Reading side chain swaps in a minibinder against an Hpt domain

The target is an Hpt domain-containing protein from a Myxococcales bacterium, and its sequence here may be just one domain: MYRQNPAIMRLRAAYWASLPRKLDSIEVHCLAARSTAESLIQAVREVGQVKGTAGTIGFPDVAEVMSRLEAALIAYSTGERSWTEIEEALATARITVTSPRSKRRS

The starting binder is a helical minibinder of 84 residues: MKKKTKKIIIDYLEELKKELSEEQKAVVEIIIEILKKDPLFGLKVLNQFLDEKKGKIEDKEFYKELKKLVKKSLKEAEKEEKNN

Structure prediction before any mutation:
């Protein structure tokens, strides 16, 4: 339905183009989260913003990987999971936001 | 962005939809949802949308007030992001 609306298509393209920079910011805060609680809080906040917005705009794969990263950050903050799970989630998120869009027609 | 300002902008957008086609209303509805989740990106998109509607909205004072508020809010949100 929204695929045929040029303004929505431009909005989706602009958001897609912004994702690598948003992920760069998330990575900075994730790496610092081992040292400061403030960075962990900011990382969770930024990940949640991308999860929600990507889902709204029509990038469910991005929303899913951000959901995984969010869960890993929360579990790390409670001591339930190790830093390795955050690293794995970040790597998956990077692959997802850099995948060619031409393969994803939906 | 302050919760009060966000609610004011959303209220303006609901009123703006009354002058828009169904396709344009759908764009505005998406912008409203983005504003709730990623205010900086939502304001960037809204500012661009309003630029495209310049001269096309019959209520000129309403358009000017909304555009002014959005530009002010966008500049404030960009400053907050740089400070983080």
């Amino acid at each position: 339905m929204y695929r045929q609306n040029p303004a929505i298509m431009r909005l989706r393209a602009a958001y897609w183009a912004s994702l690598p920079r948003k992920l760069d910011s998330i990575e900075v805060h994730c790496l610092a989260a081992r040292s400061t609680a403030e960075s962990l809080i900011q990382a969770v906040r930024e990940v949640g913003q991308v999860k929600g917005t990507a889902g709204t705009i029509g990038f469910p794969d991005v929303a899913e990987v951000m959901s995984r990263l969010e869960a890993a950050l929360i579990a790390y903050s409670t001591g339930e999971r190790s830093w390795t799970e955050i690293e794995e989630a970040l790597a998956t998120a990077r692959i997802t936001v850099t995948s060619p869009r031409s393969k994803r027609r939906s | 962005m302050k919760k009060k300002t966000k609610k004011i902008i959303i209220d303006y957008l609901e009123e703006l939809k009354k002058e828009l086609s169904e396709e344009q209303k759908a764009v505005v509805e998406i912008i409203i949802e983005i504003l709730k989740k990623d205010p900086l990106f939502g304001l960037k998109v809204l500012n661009q949308f309003l630029d495209e509607k310049k001269g096309k909205i019959e209520d000129k004072e309403f358009y000017k007030e909304l555009k002014k508020l959005v530009k002010k809010s966008l500049k404030e949100a960009e400053k907050e992001e740089k400070n983080n």

The site on the target is mostly helical. It offers nonpolar surface at Ala7, Ile8, Leu11, Tyr15 and Ile57, small residues at Gly52, Thr53 and Thr56, and polar or charged groups at Lys22, His29, Gln42 and Gln49. Tyr2, Gln4 and Asn5 lie in a loop.

Nothing here is measured: the structures are computed, and each effect on binding reflects how a structure prediction model rates the interface. Every trial is made from, and compared with, the parent sequence, meaning the best design so far. The first parent is the starting binder, which the model cannot place reliably on the target.

Trial 1. What happens when the binder takes p.Ile31Phe in helix 2 and p.Glu52Lys in helix 3?

Prediction: The pair ranks lower. One swap adds aromatic bulk and the other reverses a charge, but neither parent nor variant has a dependable placement, so no contact explains the loss.

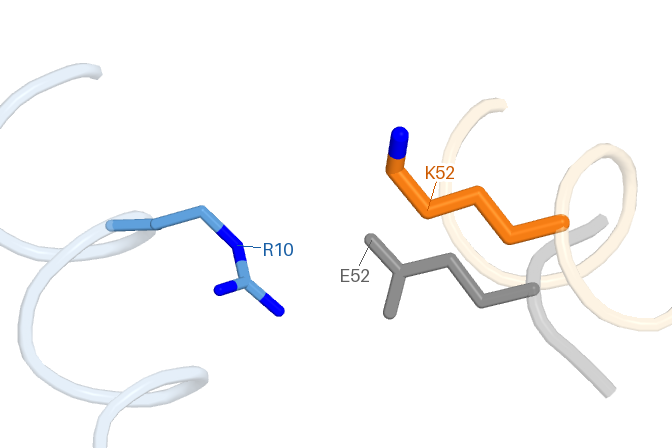
The p.Glu52Lys swap is shown with target Arg10, with the old side chain in gray, the new one in orange and the target in blue. Dashes in these pictures mark polar contacts in a single prediction; the text counts only contacts that most of the models share.

Trial 2. How does the binder fare with two tyrosines, p.Ile30Tyr in helix 2 and p.Phe41Tyr in helix 3?

Prediction: The modelled interaction gets weaker. Both positions gain a hydroxyl, which is costly to bury without a partner, but the binding geometry is too uncertain to blame that.

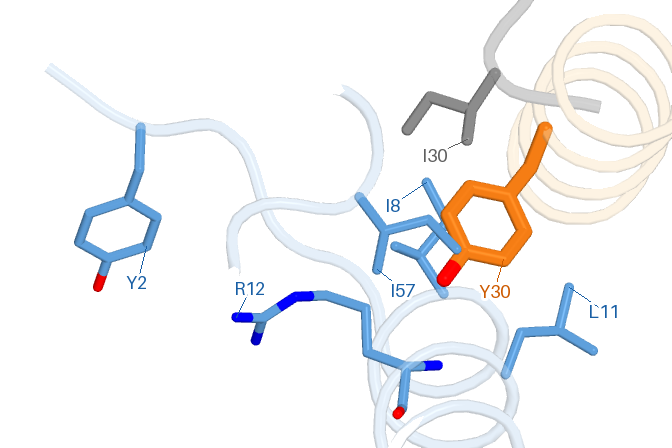
The p.Ile30Tyr swap is shown with target Tyr2, Ile8, Leu11, Arg12 and Ile57.

Trial 3. What comes of p.Glu33Lys in helix 2 together with p.Lys67Tyr in helix 4?

Prediction: These swaps are expected to reduce affinity. The binder still finds no definite seat, and the charge reversal cannot be judged apart from the new ring.

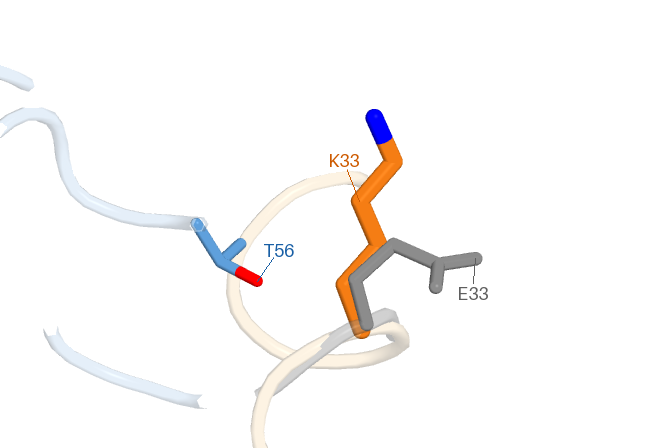
The p.Glu33Lys swap is shown with target Thr56.

Trial 4. What does p.Glu23Val do, early in helix 2?

Prediction: It is computed to be unfavorable. Valine branches close to the backbone and suits helices less well than glutamate, a possible cause, though there are no trustworthy contacts to consult.

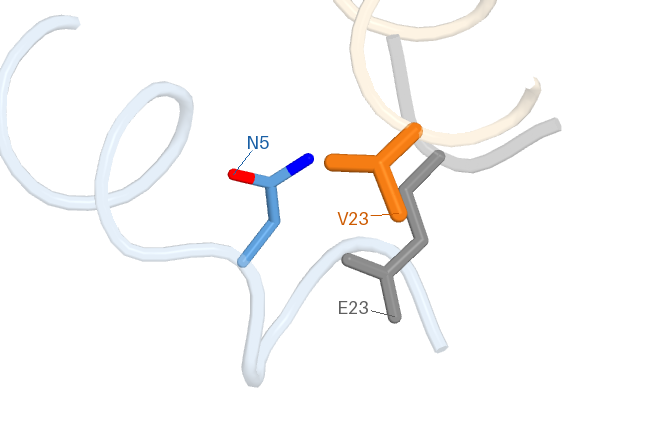
The p.Glu23Val swap is shown with target Asn5.

Trial 5. How does an aromatic ring, p.Glu23Phe, fare at the same position?

Prediction: It is predicted to impair binding. The docking remains unresolved, so all we learn is that neither nonpolar replacement helps this parent.

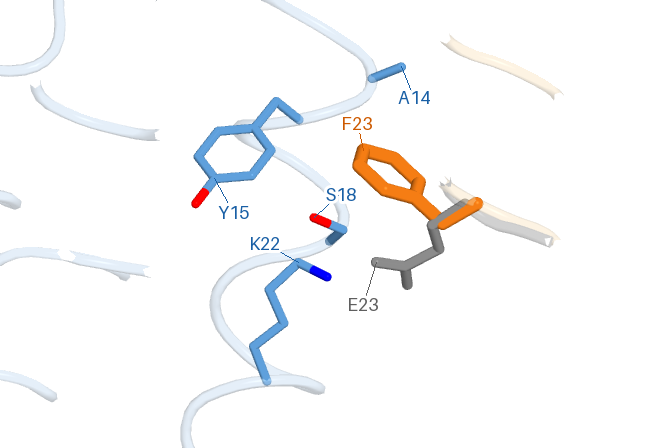
The p.Glu23Phe swap is shown with target Ala14, Tyr15, Ser18 and Lys22, with the old binder laid onto the new pose.

Trial 6. What follows from removing a ring in helix 3 with p.Phe41Ser?

Prediction: The variant ranks lower. Serine gives up a broad nonpolar surface, but without a reliable complex we cannot say what that surface meets.

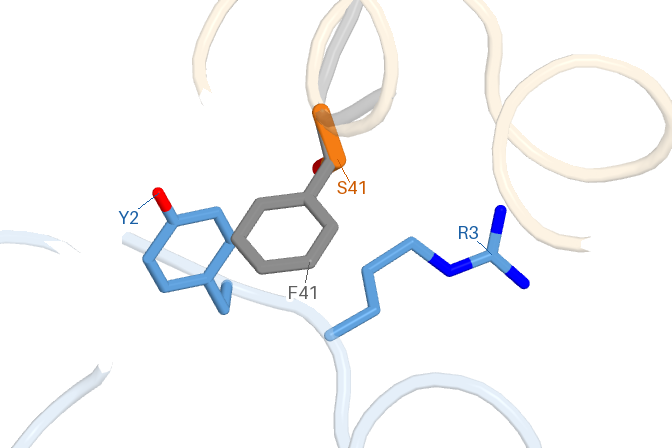
The p.Phe41Ser swap is shown with target Tyr2 and Arg3, with the old binder laid onto the new pose.

Trial 7. What is the effect of p.Lys37His, at the end of helix 2?

Prediction: The modelled interaction gets stronger. The binder now takes a defined position, with its His37 resting on target Gly52. Glycine has no side chain and leaves a shallow patch on a helix, which plausibly suits a flat, largely neutral ring better than a long, charged lysine. His37 joins the parent sequence.

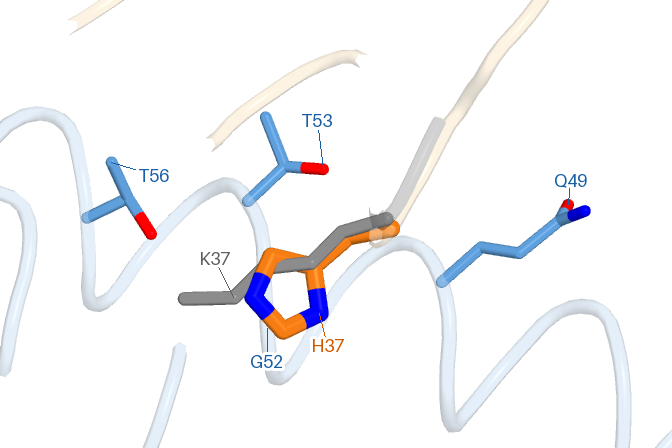
The p.Lys37His swap is shown with target Gln49, Gly52, Thr53 and Thr56.

Trial 8. How does this parent respond to p.Val45Asp in helix 3?

Prediction: The swap is expected to reduce affinity sharply. Binder Val45 lies against target Leu11, and with aspartate the model loses its clear placement. A carboxylate beside leucine would have to shed water with no polar partner in return, which likely accounts for the drop.

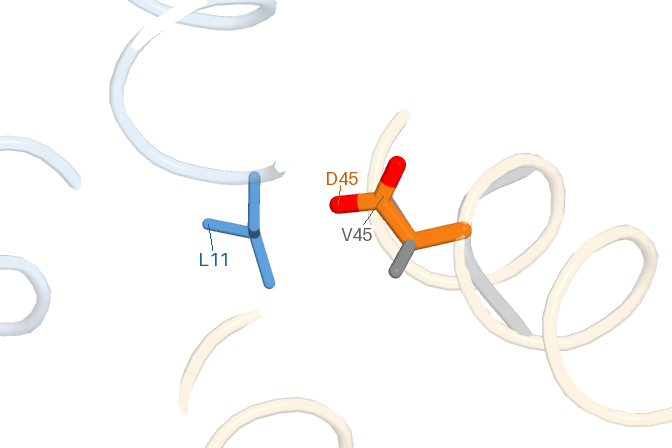
The p.Val45Asp swap is shown with target Leu11, with the variant laid onto the earlier design's pose.

Trial 9. What does p.Phe41Ser do now that the binder carries His37?

Prediction: It ranks far lower. In this parent, binder Phe41 presses against target Leu11 and Tyr15, whereas the serine variant has no settled binding mode. Serine is probably too small and polar to cover that hydrophobic patch.

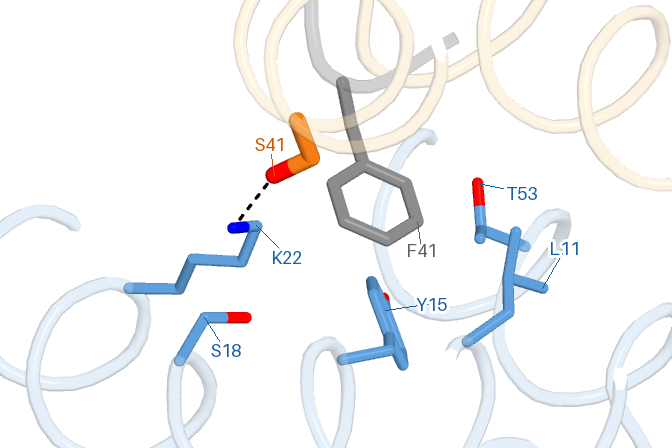
The p.Phe41Ser swap is shown with target Leu11, Tyr15, Ser18, Lys22 and Thr53.

Trial 10. What about p.Ile34Gln in helix 2 combined with p.Phe41Tyr in helix 3?

Prediction: The combination is computed to be strongly unfavorable. Binder Ile34 nestles among target Leu11, Thr53 and Ile57, while binder Phe41 covers target Leu11 and Tyr15. After the swaps, the docking becomes uncertain. Both bring polar groups to a largely nonpolar surface, so either or both could be responsible.

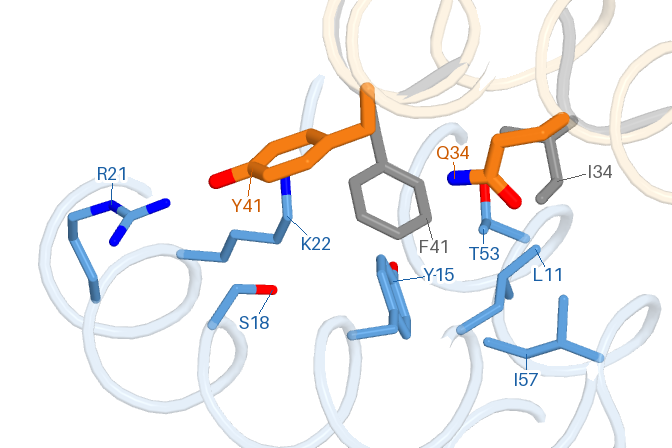
The p.Ile34Gln and p.Phe41Tyr swaps are shown with target residues including Leu11, Tyr15, Thr53 and Ile57, with the variant laid onto the earlier design's pose.

Trial 11. What results from p.Glu23Leu and p.Ala26Glu, about a turn apart in helix 2?

Prediction: Together they are predicted to improve binding. Binder Leu23 keeps the packing and the backbone hydrogen bond that Glu23 makes with target Asn5. Binder Ala26 only grazes target Asn5 and Ile8, whereas Glu26 forms a hydrogen bond to Asn5. An asparagine amide is a natural partner for glutamate, so the new bond is a plausible cause, although neither swap is tested alone. Both enter the parent sequence.

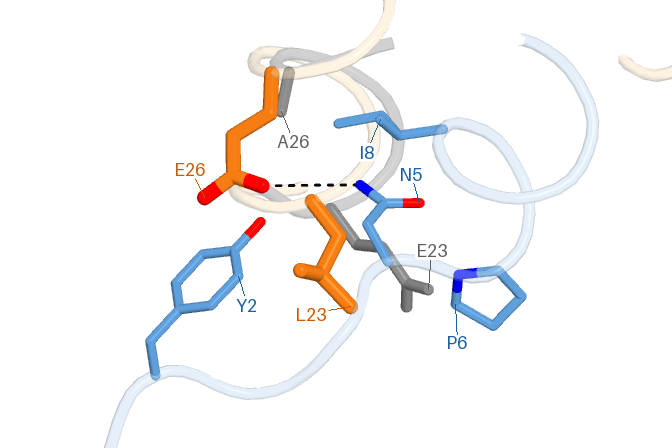
The p.Glu23Leu and p.Ala26Glu swaps are shown with target Tyr2, Asn5, Pro6 and Ile8.

Trial 12. What happens when p.Glu52Asp shortens an acidic side chain in helix 3?

Prediction: Modelled binding is essentially unchanged. Binder Glu52 just brushes target Arg10, and Asp52 has no lasting contact, suggesting that this marginal pairing contributes little. The parent keeps Glu52.

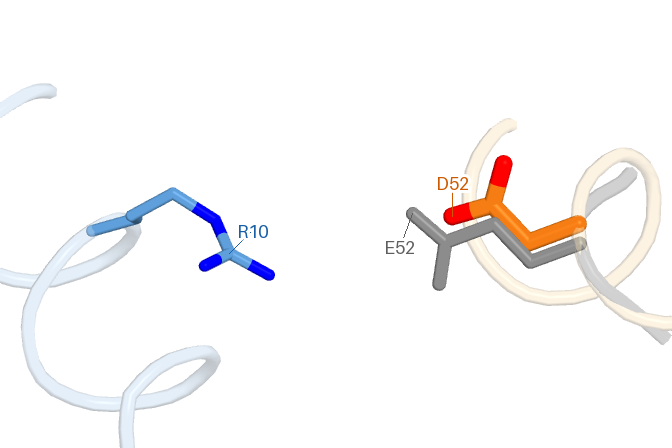
The p.Glu52Asp swap is shown with target Arg10.

Trial 13. How does p.Ile30Ser, in the middle of helix 2, affect the design?

Prediction: The modelled interaction gets much weaker. Binder Ile30 sits against target Ile8, and the serine variant can no longer be placed with confidence. Losing that hydrophobic contact is the likely reason, and serine may also make the helix less stable.

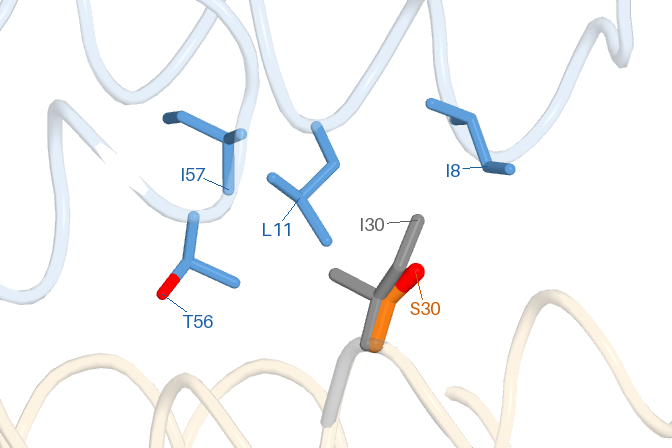
The p.Ile30Ser swap is shown with target Ile8, Leu11, Thr56 and Ile57, with the variant laid onto the earlier design's pose.

Trial 14. What do p.Val27Ile in helix 2 and p.Glu80Leu in helix 4 do together?

Prediction: The design ranks lower. Binder Val27 only skims target Asn5, Ala7 and Ile8, while Ile27 fits against Ala7 and Ile8, and binder Glu26 also gains packing on Ile8. Binder position 80 has no persistent target contact either way. The contacts do not explain the loss, and neither swap is kept: added packing does not guarantee a better prediction.

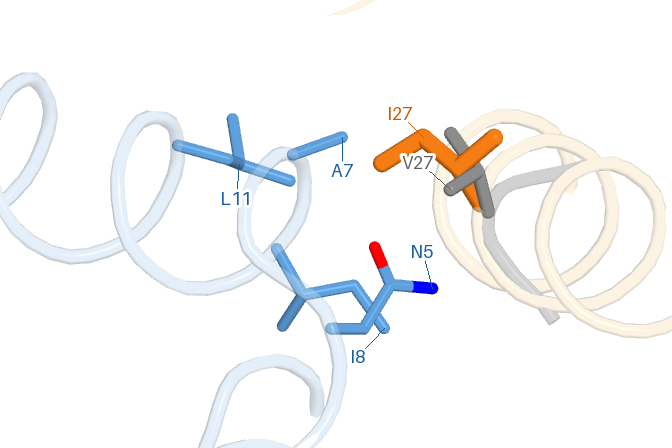
The p.Val27Ile swap is shown with target Asn5, Ala7, Ile8 and Leu11.

Trial 15. What follows when p.Glu33Asp shortens an acidic side chain in helix 2?

Prediction: It is predicted to impair binding severely. Both side chains lie against target Thr56, so the contacts leave the drop unexplained. Aspartate favors helices less and holds its charge nearer the backbone, either of which might matter.

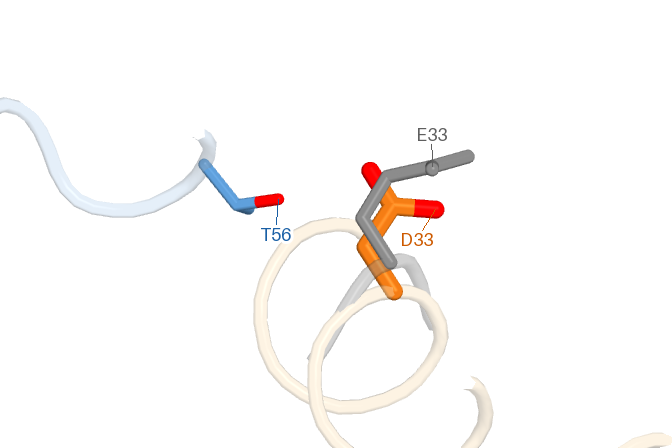
The p.Glu33Asp swap is shown with target Thr56.

Trial 16. How does p.Glu52Asp fare alongside p.Glu80Lys in helix 4?

Prediction: The pair is computed to be about neutral. Binder position 52 again loses its faint touch on target Arg10, and Lys80, like Glu80, has no stable target partner. Binder Glu81 comes near the like-charged target Glu46, with no evident net cost. The parent sequence stays as it is.

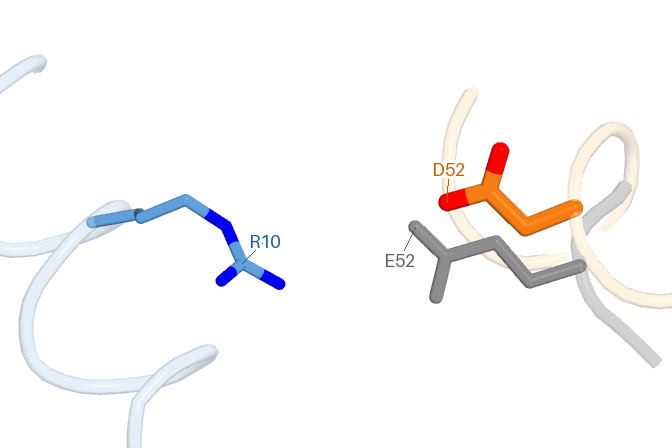
The p.Glu52Asp swap is shown with target Arg10.

Trial 17. What is the effect of p.Val45Ala in helix 3?

Prediction: This swap is expected to enhance affinity. Binder Ala45 makes only glancing contact with target Leu11, where valine packs against it. Other contacts shift too: binder Phe41 trades target Thr53 for Ile57, binder Ile34 loses its packing on target Ile57, and binder Glu33 eases off target Thr56. A smaller side chain that stays nonpolar, unlike aspartate, may let the helices settle differently, and alanine also favors helix formation. Ala45 is carried forward.

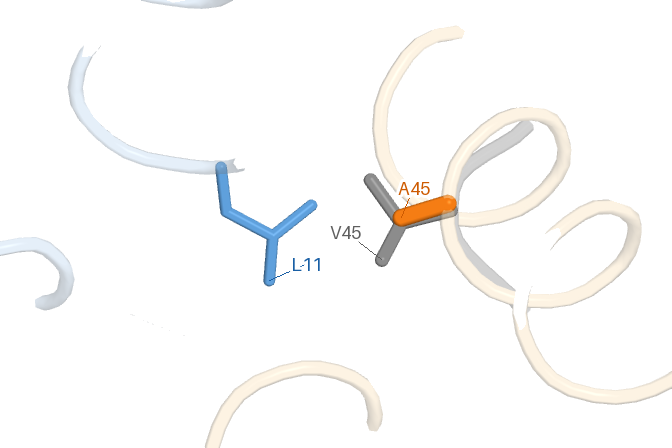
The p.Val45Ala swap is shown with target Leu11.

Trial 18. What comes of p.Val27Tyr with p.Glu33Lys, both in helix 2?

Prediction: The pair ranks higher and is kept. Where binder Val27 scarcely reaches target Asn5, Ala7 and Ile8, Tyr27 lies across Ala7, Ile8 and Leu11. Binder Lys33 turns the light touch of Glu33 on target Thr56 into packing. Reaching Leu11 may distinguish tyrosine from the isoleucine of trial 14, but the credit cannot be divided. Lys33 also appears in the unfavorable trial 3, with another partner and another parent, so its own value is uncertain.

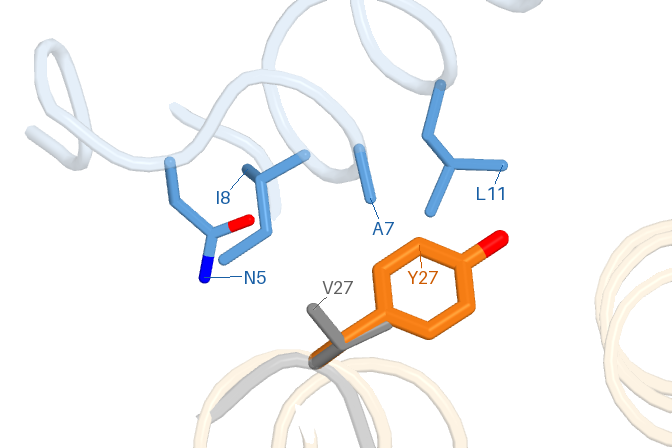
The p.Val27Tyr swap is shown with target Asn5, Ala7, Ile8 and Leu11.

The best design overall carries p.Glu23Leu, p.Ala26Glu, p.Val27Tyr, p.Glu33Lys, p.Lys37His and p.Val45Ala. It ranks far above the start, and its interface is predicted with confidence.

Its sequence is: MKKKTKKIIIDYLEELKKELSELQKEYVEIIIKILKHDPLFGLKALNQFLDEKKGKIEDKEFYKELKKLVKKSLKEAEKEEKNN

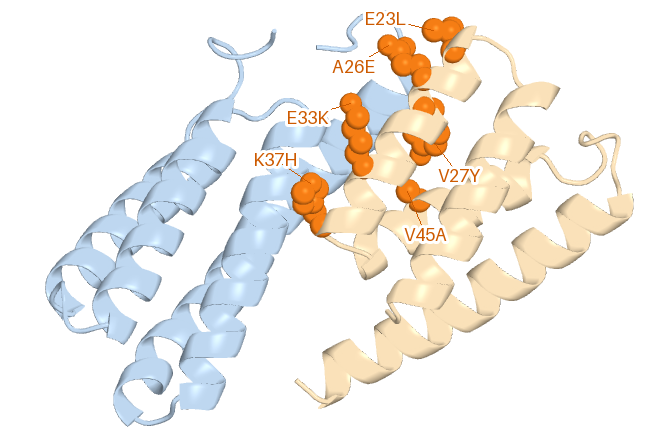
The whole final complex is shown with the target in pale blue, the binder in pale orange and the side chains that differ from the start as orange spheres.

For this target, the predictions favor a hydrophobic face built from binder helix 2 and the start of helix 3. Binder Ile30 meets target Tyr2, Ile8 and Thr56, binder Ile34 meets target Thr53, and binder Phe41 covers target Leu11 and Tyr15. Two choices have support from single swaps: histidine at binder position 37, over target Gly52, and a small, nonpolar alanine at position 45.

Around that core, the predictions favor binder Leu23 with Glu26, which engage target Asn5 through packing and hydrogen bonds. They also favor an aromatic Tyr27 over target Ala7, Ile8 and Leu11 together with a long Lys33 against target Thr56. Each of these is supported only as a pair. Binder Asp38, in the loop between the helices, forms a modelled salt bridge with target Lys22, though no trial tests it.

The predictions argue most strongly against serine at binder positions 30 or 41, aspartate at 33 or 45, and the combination of Gln34 with Tyr41. Shortening the acid at position 52, with or without lysine at 80, makes little computed difference. The favored binder keeps its center nonpolar and places its polar groups at the rim, where target Asn5 and Lys22 can pair with them.